Student: Which surface does this nanobody cover on its target, a bacterial plasmid stabilization protein?

The target sequence is: MGLAELELHPEAVAEAKATREWYAERSPRAAARFVIELDGALGRIREFPDLWPSYLHGTRRCLLHHFPYQIVYRQLDDVIQVVAVAHCRRRPGYWRHR

The starting nanobody is: QLQLVESGGGLVQPGGSLRLSCEASGFTFRNSLTYWYRQAPGKQRELVAFITPRGLTDYADSVKGRFTISRDNAKNTVYLQMNSLRPEDTAIYYCAKIELYDDDESEYWGKGTPVTVSS

Predicted structure:
């Protein structure tokens, strides 16, 4: 089994888009960098889903390097589901009902 | 050195379609962003759409539902399919690529391909 499908919960998609828009209003360069770093992290999660530390409620999380954001995901049988693209200062587990 | 060449622009009637191509020659990095900008006479340059190597995309509100960005990695080419064209879409369309590594970035631009939407 080479490639698991990776999908984003609709609310995680909304979070990613809102975050990019927030940076774009302040620095188009930061917005581009955020999207690039997010894309790279999603690729690494798909390729190595067991690499990142366990987190709350049966998830794992991958911290972005240059931005205070984390990708929270869980592994279902043949799918990797991203449940949140969350600012690190948000209440832990706010996404747990997703 | 990375070079970008746009093609596919031209004159089209309102409601028509065009497909722009942005072909990259040279080496590209895994951490990159390819995007289309446009600039109409007397207006500021406007972001139209972007795409990442793994297919993450977004669009300006003014073109959502009408334009689709896509890529063909085998041809090292990014496309912009423009449907339901309006006179307001008249502009020079530029392909650009940002490549990031460490704290540095490299930005590459094509020369642009003009699109005119007119009766």
């Amino acid at each position: 089994m080479g490639l698991a499908e990776l999908e984003l919960h609709p609310e995680a998609v909304a979070e990613a888009k809102a975050t990019r828009e927030w940076y774009a209003e302040r620095s188009p360069r930061a917005a581009a960098r955020f999207v690039i770093e997010l894309d790279g992290a999603l690729g690494r999660i798909r390729e190595f889903p067991d690499l990142w530390p366990s987190y709350l409620h049966g998830t794992r999380r991958c911290l972005l390097h240059h931005f205070p954001y984390q990708i929270v995901y869980r592994q279902l049988d043949d799918v990797i589901q991203v449940v949140a693209v969350a600012h690190c200062r948000r209440r832990p587990g706010y996404w747990r009902h997703r | 050195q990375l070079q970008l060449v746009e093609s596919g622009g031209g004159l089209v009637q309102p409601g028509g379609s065009l497909r722009l191509s942005c072909e990259a020659s040279g080496f590209t990095f895994r951490n990159s962003l390819t995007y289309w900008y446009r600039q109409a006479p007397g207006k500021q340059r406007e972001l139209v759409a972007f795409i990442t190597p793994r297919g993450l995309t977004d669009y300006a509100d003014s073109v959502k539902g009408r334009f689709t960005i896509s890529r063909d990695n085998a041809k090292n080419t990014v496309y912009l399919q423009m449907n339901s064209l309006r006179p307001e879409d008249t502009a020079i369309y530029y392909c650009a690529k940002i490549e990031l590594y460490d704290d540095d970035e490299s930005e590459y631009w094509g020369k642009g391909t003009p699109v005119t939407v007119s009766s």

Tutor: It covers a mostly helical face, where target Ala32, Val35 and Ile36 form a hydrophobic patch among charged residues such as Arg20, Arg29, Arg33 and Asp39. Numbering is sequential along each chain, with no antibody scheme. All structures and binding effects here come from computation, not measurement.

Student: What happens on mutating binder leucine 33 to tyrosine and aspartate 104 to leucine?

Tutor: Predicted affinity decreases sharply. In the baseline, the best design so far, CDR1 Leu33 rests against target Ala32 and Ile36, while CDR3 Asp104 only grazes target Arg33. The mutant cannot be placed reliably. Tyrosine may be too bulky for the patch, but neither mutation is isolated.

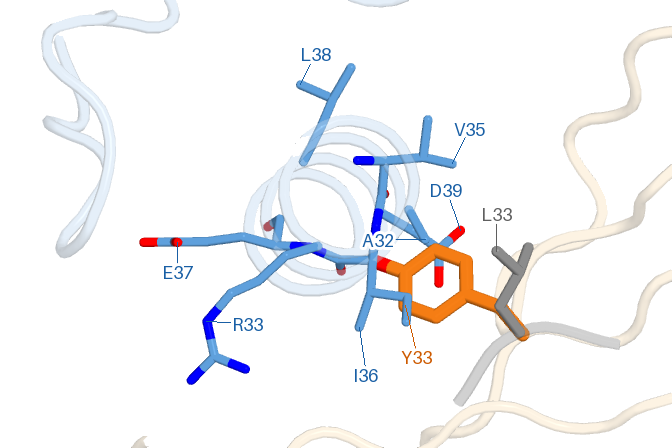
Binder leucine 33 to tyrosine, overlaid on the baseline pose near target Ala32 and Ile36, with the old side chain gray, the new one orange and target residues blue. Each close-up shows one of several predicted models, with close polar atoms joined by dashes; the description keeps to bonds found in a majority of the models.

Student: And binder leucine 33 to glutamate alone?

Tutor: It is predicted to be strongly deleterious, with no dependable binding pose. Putting a charge where leucine meets target Ala32 and Ile36 probably sacrifices hydrophobic packing and buries a carboxylate without a partner.

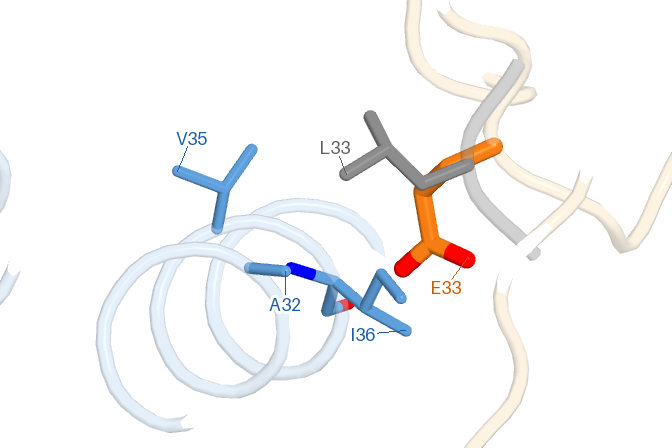
Binder leucine 33 to glutamate, overlaid on the baseline pose beside target Ala32, Val35 and Ile36.

Student: What about binder threonine 52 to histidine with aspartate 102 to leucine?

Tutor: This mutant underperforms badly in silico, and its placement is uncertain. CDR2 Thr52 hydrogen-bonds to target Asp39 in the baseline, whereas CDR3 Asp102 merely brushes target Arg33. A histidine ring may not fit the threonine's space, though either mutation could contribute.

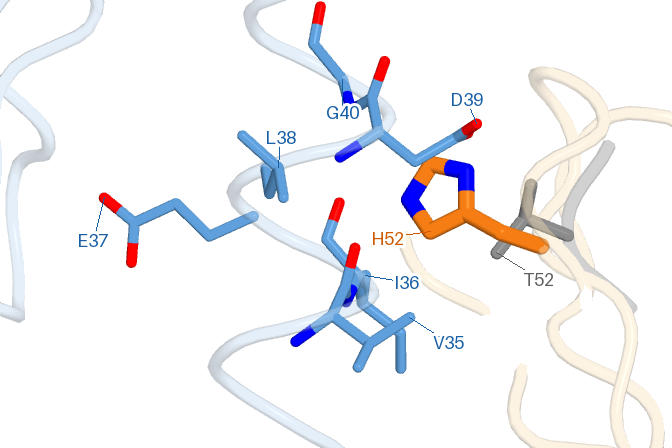
Binder threonine 52 to histidine, overlaid on the baseline pose near target Val35, Ile36 and Asp39.

Student: How does binder arginine 54 to asparagine fare?

Tutor: Predicted affinity increases, making this the baseline. In CDR2, Arg54 forms a salt bridge with target Asp39. Asn54 stays against that residue and replaces the bridge with hydrogen bonds involving the side chains and backbones of both. A short amide can both donate and accept, which may suit this close approach to the helix.

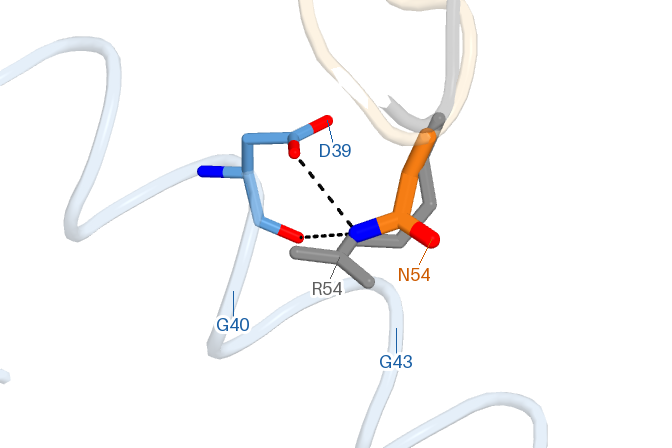
Binder arginine 54 to asparagine, beside target Asp39, Gly40 and Gly43.

Student: What of binder phenylalanine 50 to tryptophan plus leucine 100 to proline?

Tutor: The predicted effect is negative. Either ring at CDR2 position 50 lies against target Arg20 and Val35. In CDR3, Pro100 keeps leucine's contacts with target Arg33 and Ile36, adding Ala32 and a backbone hydrogen bond to Arg33. These contacts do not explain the loss; ring bulk or proline's rigidity might.

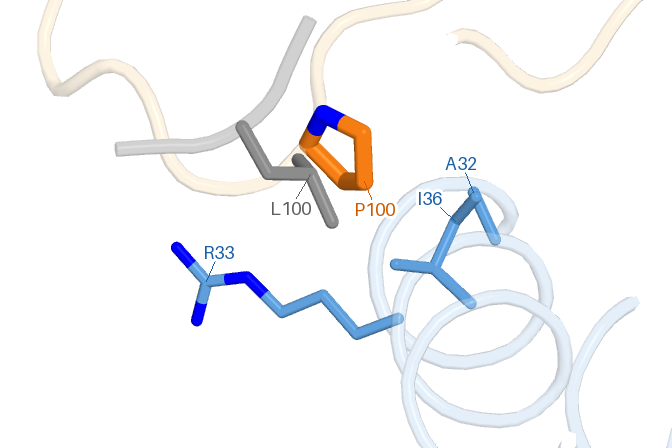
Binder leucine 100 to proline, near target Ala32, Arg33 and Ile36.

Student: And binder proline 53 to tyrosine with glutamate 105 to aspartate?

Tutor: The pair outperforms the baseline in silico, and both are carried forward. CDR2 position 53 only skims target Asp39 either way. In CDR3, Glu105 forms salt bridges with target Arg29 and Arg33, while Asp105 here keeps just the Arg29 bridge. The contacts offer no clear reason for the gain, which could come from either mutation.

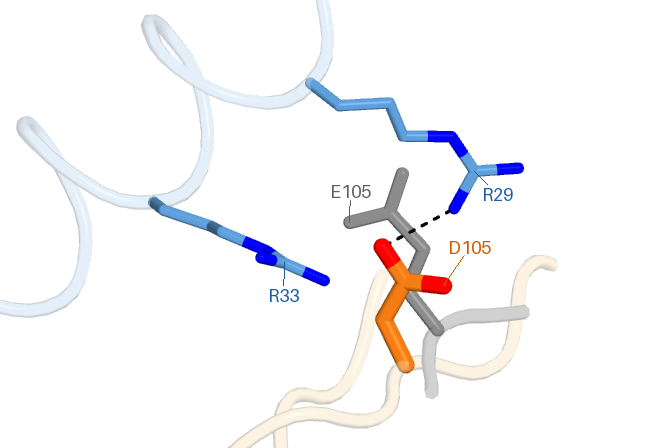
Binder glutamate 105 to aspartate, beside target Arg29 and Arg33.

Student: Suppose the binder changes serine 32 to aspartate and asparagine 54 to arginine?

Tutor: That is predicted to be neutral, so the baseline stays. CDR1 position 32 hardly reaches target Ile36 in either form. Arg54 keeps a backbone hydrogen bond to target Asp39 and trades the other hydrogen bonds for a salt bridge. Asparagine's advantage may depend on its surroundings, or binder Asp32 may offset its loss.

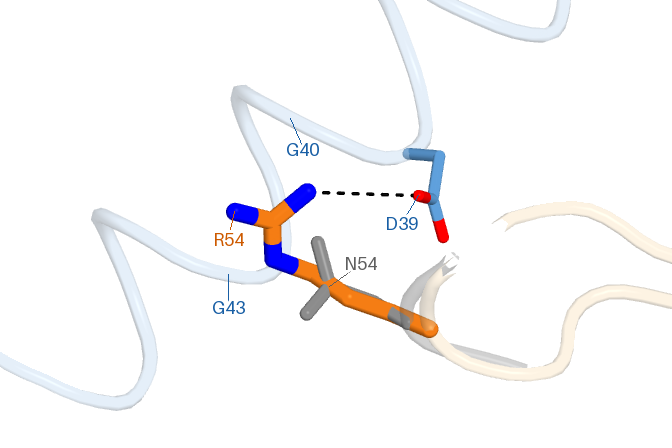
Binder asparagine 54 to arginine, near target Asp39, Gly40 and Gly43.

Student: What do binder isoleucine 98 to valine and aspartate 104 to isoleucine do?

Tutor: Their predicted effect is positive, and both join the baseline. These CDR3 positions remain at the margin of contact, 98 near target Ala32 and Ile36, and 104 near target Arg33. With the contacts unchanged, an effect on loop shape is only a guess.

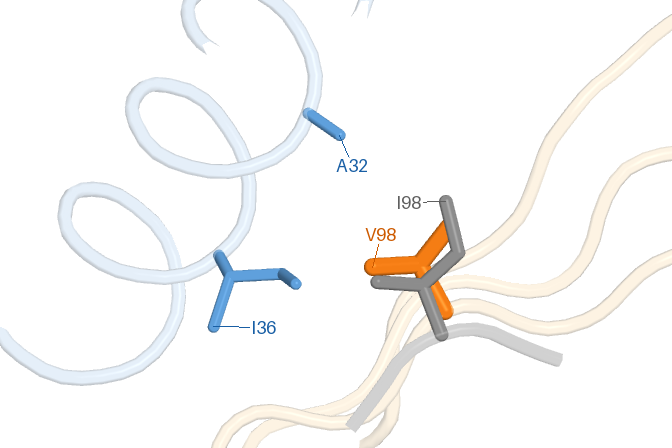
Binder isoleucine 98 to valine, near target Ala32 and Ile36.

Student: How about binder phenylalanine 50 to glutamate?

Tutor: Predicted affinity decreases. Glu50 gains a salt bridge with target Arg20 but loses the ring's contact with target Val35. A like-charge approach between binder Lys64 and target Lys17 also disappears. Since the charge pairing looks better, I infer that covering Val35 matters more.

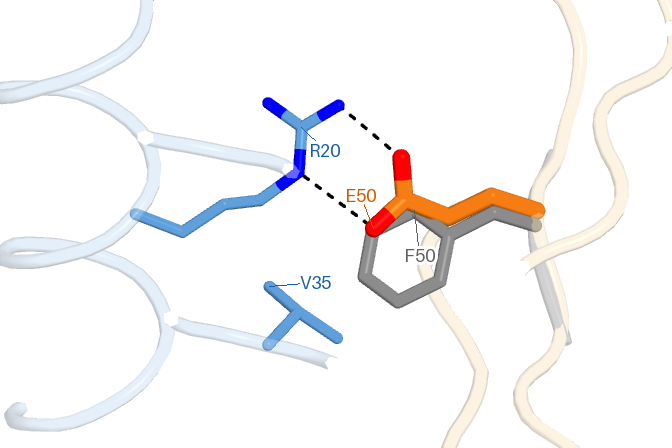
Binder phenylalanine 50 to glutamate, beside target Arg20 and Val35.

Student: And binder asparagine 54 to arginine with leucine 56 to isoleucine?

Tutor: This combination underperforms in silico. Arg54 again exchanges some hydrogen bonding for a salt bridge to target Asp39. In CDR2, Ile56 retains leucine's contact with target Leu38 and also meets Asp39. Crowding around that aspartate is possible, but neither mutation can be blamed alone.

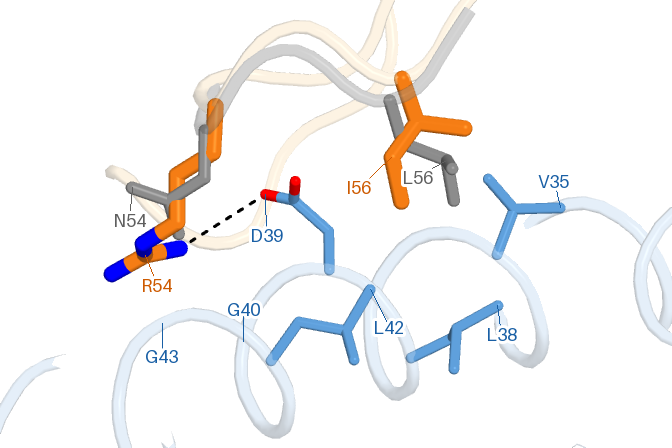
Binder asparagine 54 to arginine and leucine 56 to isoleucine, near target Leu38 and Asp39.

Student: What does the present baseline make of binder serine 32 to aspartate with asparagine 54 to arginine?

Tutor: Predicted affinity is about unchanged, and neither is kept. Binder Asp32 still only grazes target Ile36, and Arg54 makes the same trade at target Asp39. Elsewhere, binder Thr52 gains contact with target Val35, and binder Glu107 forms a salt bridge with target Arg29. Extra contacts need not bring a net gain.

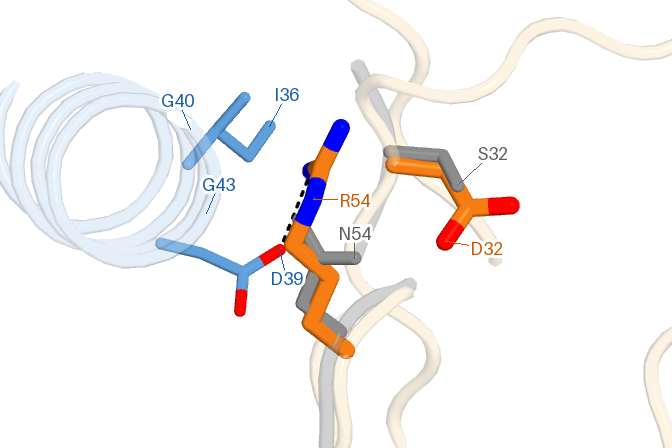
Binder asparagine 54 to arginine and serine 32 to aspartate, near target Ile36 and Asp39.

Student: What follows from binder asparagine 31 to arginine and threonine 52 to serine?

Tutor: The predicted effect is strongly negative. CDR1 Asn31 sits against target Ile36, whereas Arg31 only skims Ile36 and Gly40. Ser52 preserves threonine's hydrogen bond and packing with target Asp39. The visible loss is therefore at position 31, although this pair alone cannot establish the cause.

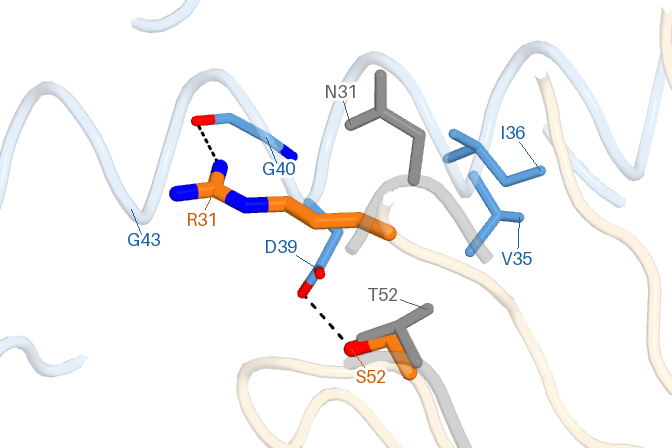
Binder threonine 52 to serine and asparagine 31 to arginine, near target Ile36, Asp39 and Gly40.

Student: And binder tyrosine 53 to lysine?

Tutor: It is predicted to be deleterious. Both side chains make only glancing contact with target Asp39. Binder Tyr59 gains a backbone hydrogen bond to target Lys17, and binder Lys64 is no longer close to that lysine. Neither change explains the decline, so tyrosine may help by supporting the loop.

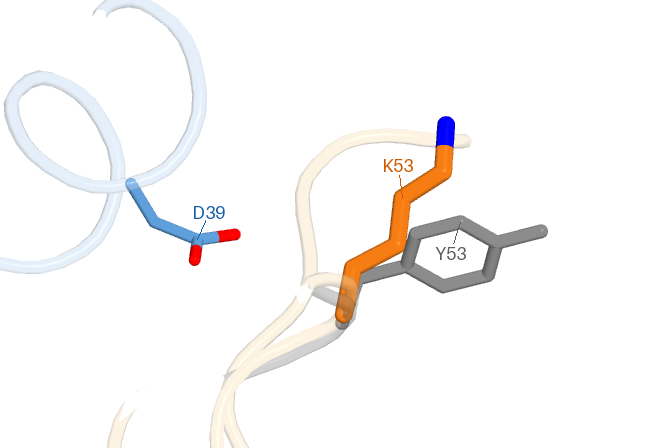
Binder tyrosine 53 to lysine, near target Asp39.

Student: What about binder asparagine 31 to isoleucine with phenylalanine 50 to valine?

Tutor: Predicted affinity decreases steeply, and no trustworthy pose emerges. In the baseline, Asn31 meets target Ile36 and Phe50 covers target Arg20 and Val35. Valine may be too short to replace the ring, though the mutation at 31 could also matter.

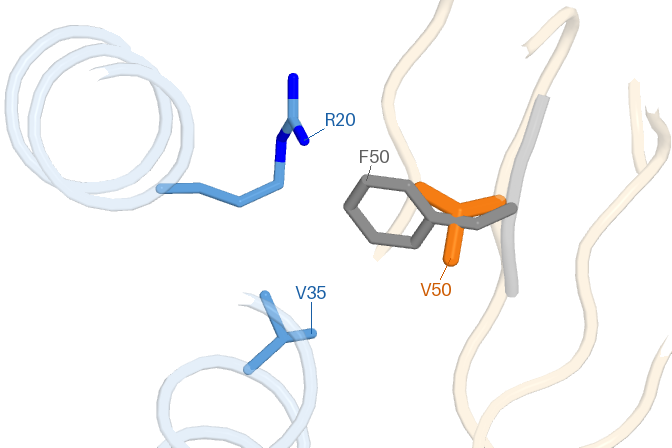
Binder phenylalanine 50 to valine, near target Arg20 and Val35.

Student: How does binder threonine 52 to serine do by itself?

Tutor: Its predicted effect is neutral, and threonine stays. Both residues sit against target Asp39 and hydrogen-bond to it, so the methyl group seems dispensable. This points to binder Arg31, alone or in combination with serine, as the source of that earlier pair's large loss.

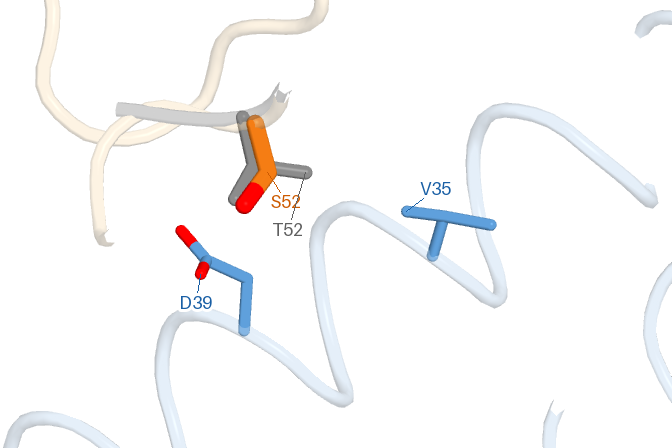
Binder threonine 52 to serine, beside target Val35 and Asp39.

Student: And binder aspartate 58 to leucine with aspartate 103 to glutamate?

Tutor: In silico, the mutant underperforms by a wide margin. In CDR2, Leu58 still touches target Lys17 and removes a like-charge approach to target Glu21, but loses the salt bridge to Lys17. In CDR3, Glu103 keeps a backbone hydrogen bond to target Arg33 and adds a salt bridge. Losing the Lys17 pairing is a plausible cause, though not an isolated one.

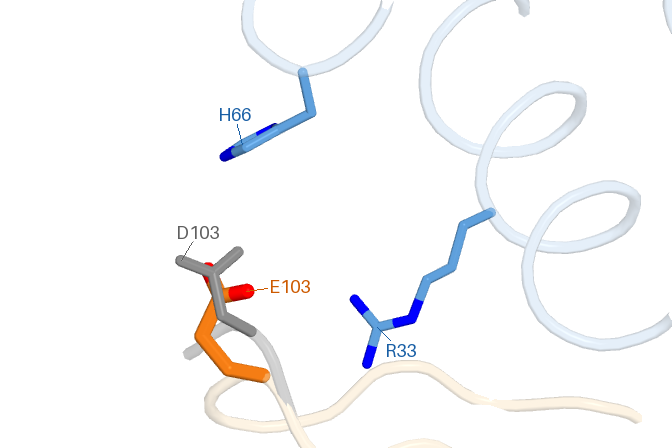
Binder aspartate 103 to glutamate, near target Arg33 and His66.

Student: What happens with binder valine 98 to methionine and aspartate 105 to glutamine?

Tutor: Predicted affinity holds roughly level, so the baseline remains. Met98 makes fuller contact with target Ala32. Gln105 hydrogen-bonds to target Arg29 but gives up the salt bridges that Asp105 makes with Arg29 and Arg33 in this baseline. Binder Asp103 picks up a bridge to Arg33, so gains and losses may cancel.

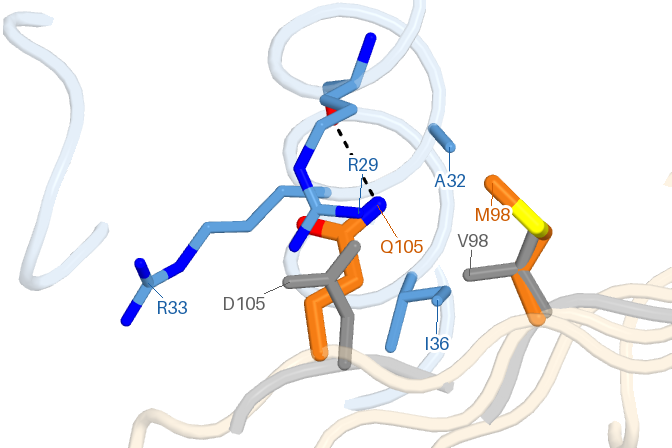
Binder aspartate 105 to glutamine and valine 98 to methionine, near target Arg29, Ala32 and Arg33.

Student: And binder arginine 30 to aspartate with asparagine 54 to arginine?

Tutor: Together they are predicted to be neutral, and neither is adopted. CDR1 Arg30 has no consistent target contact, and Asp30 only brushes target Asp39. Arg54 again swaps part of asparagine's hydrogen bonding for a salt bridge to Asp39, apparently a tolerable exchange in this setting.

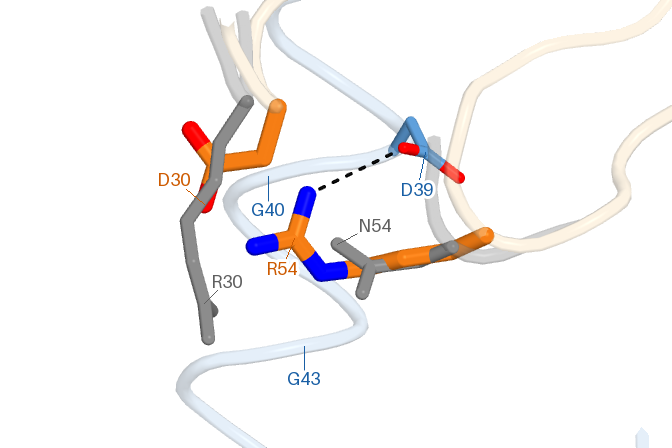
Binder asparagine 54 to arginine and arginine 30 to aspartate, near target Asp39, Gly40 and Gly43.

Student: Which design comes out best overall?

Tutor: It is this one: QLQLVESGGGLVQPGGSLRLSCEASGFTFRNSLTYWYRQAPGKQRELVAFITYNGLTDYADSVKGRFTISRDNAKNTVYLQMNSLRPEDTAIYYCAKVELYDDIDSEYWGKGTPVTVSS

It carries proline 53 to tyrosine, arginine 54 to asparagine, isoleucine 98 to valine, aspartate 104 to isoleucine and glutamate 105 to aspartate. It far outperforms the starting nanobody in silico, with moderate confidence in the modelled interface.

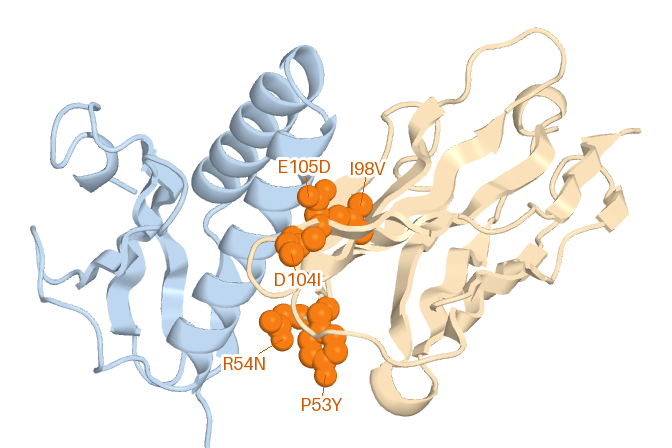
The whole final complex, with the target pale blue, the binder pale orange and side chains that differ from the start as orange spheres.

Student: So what does this target want from a binder?

Tutor: The predictions favor a hydrophobic center with polar partners around it. Binder Leu33 covers target Ala32 and Ile36, and binder Phe50 covers target Arg20 and Val35. Binder Leu100 and Asn31 also meet target Ile36, while binder Leu56 meets target Leu38.

At target Asp39, they favor a small hydroxyl side chain at binder position 52 and asparagine at 54, although arginine matches it in some combinations. Binder Asp58 pairs with target Lys17, and binder Asp103 and Asp105 engage the target's Arg29 and Arg33 patch. Marginal positions count too: binder Tyr53 is preferred to lysine, and Val98 with Ile104 is predicted to be beneficial.

They disfavor glutamate at binder position 33 or 50, even where it gains a salt bridge. Less certainly, because the evidence comes from paired mutations, they argue against rings at 33 or 52, resizing Phe50, arginine at 31, proline at 100 and removing the charge at 58.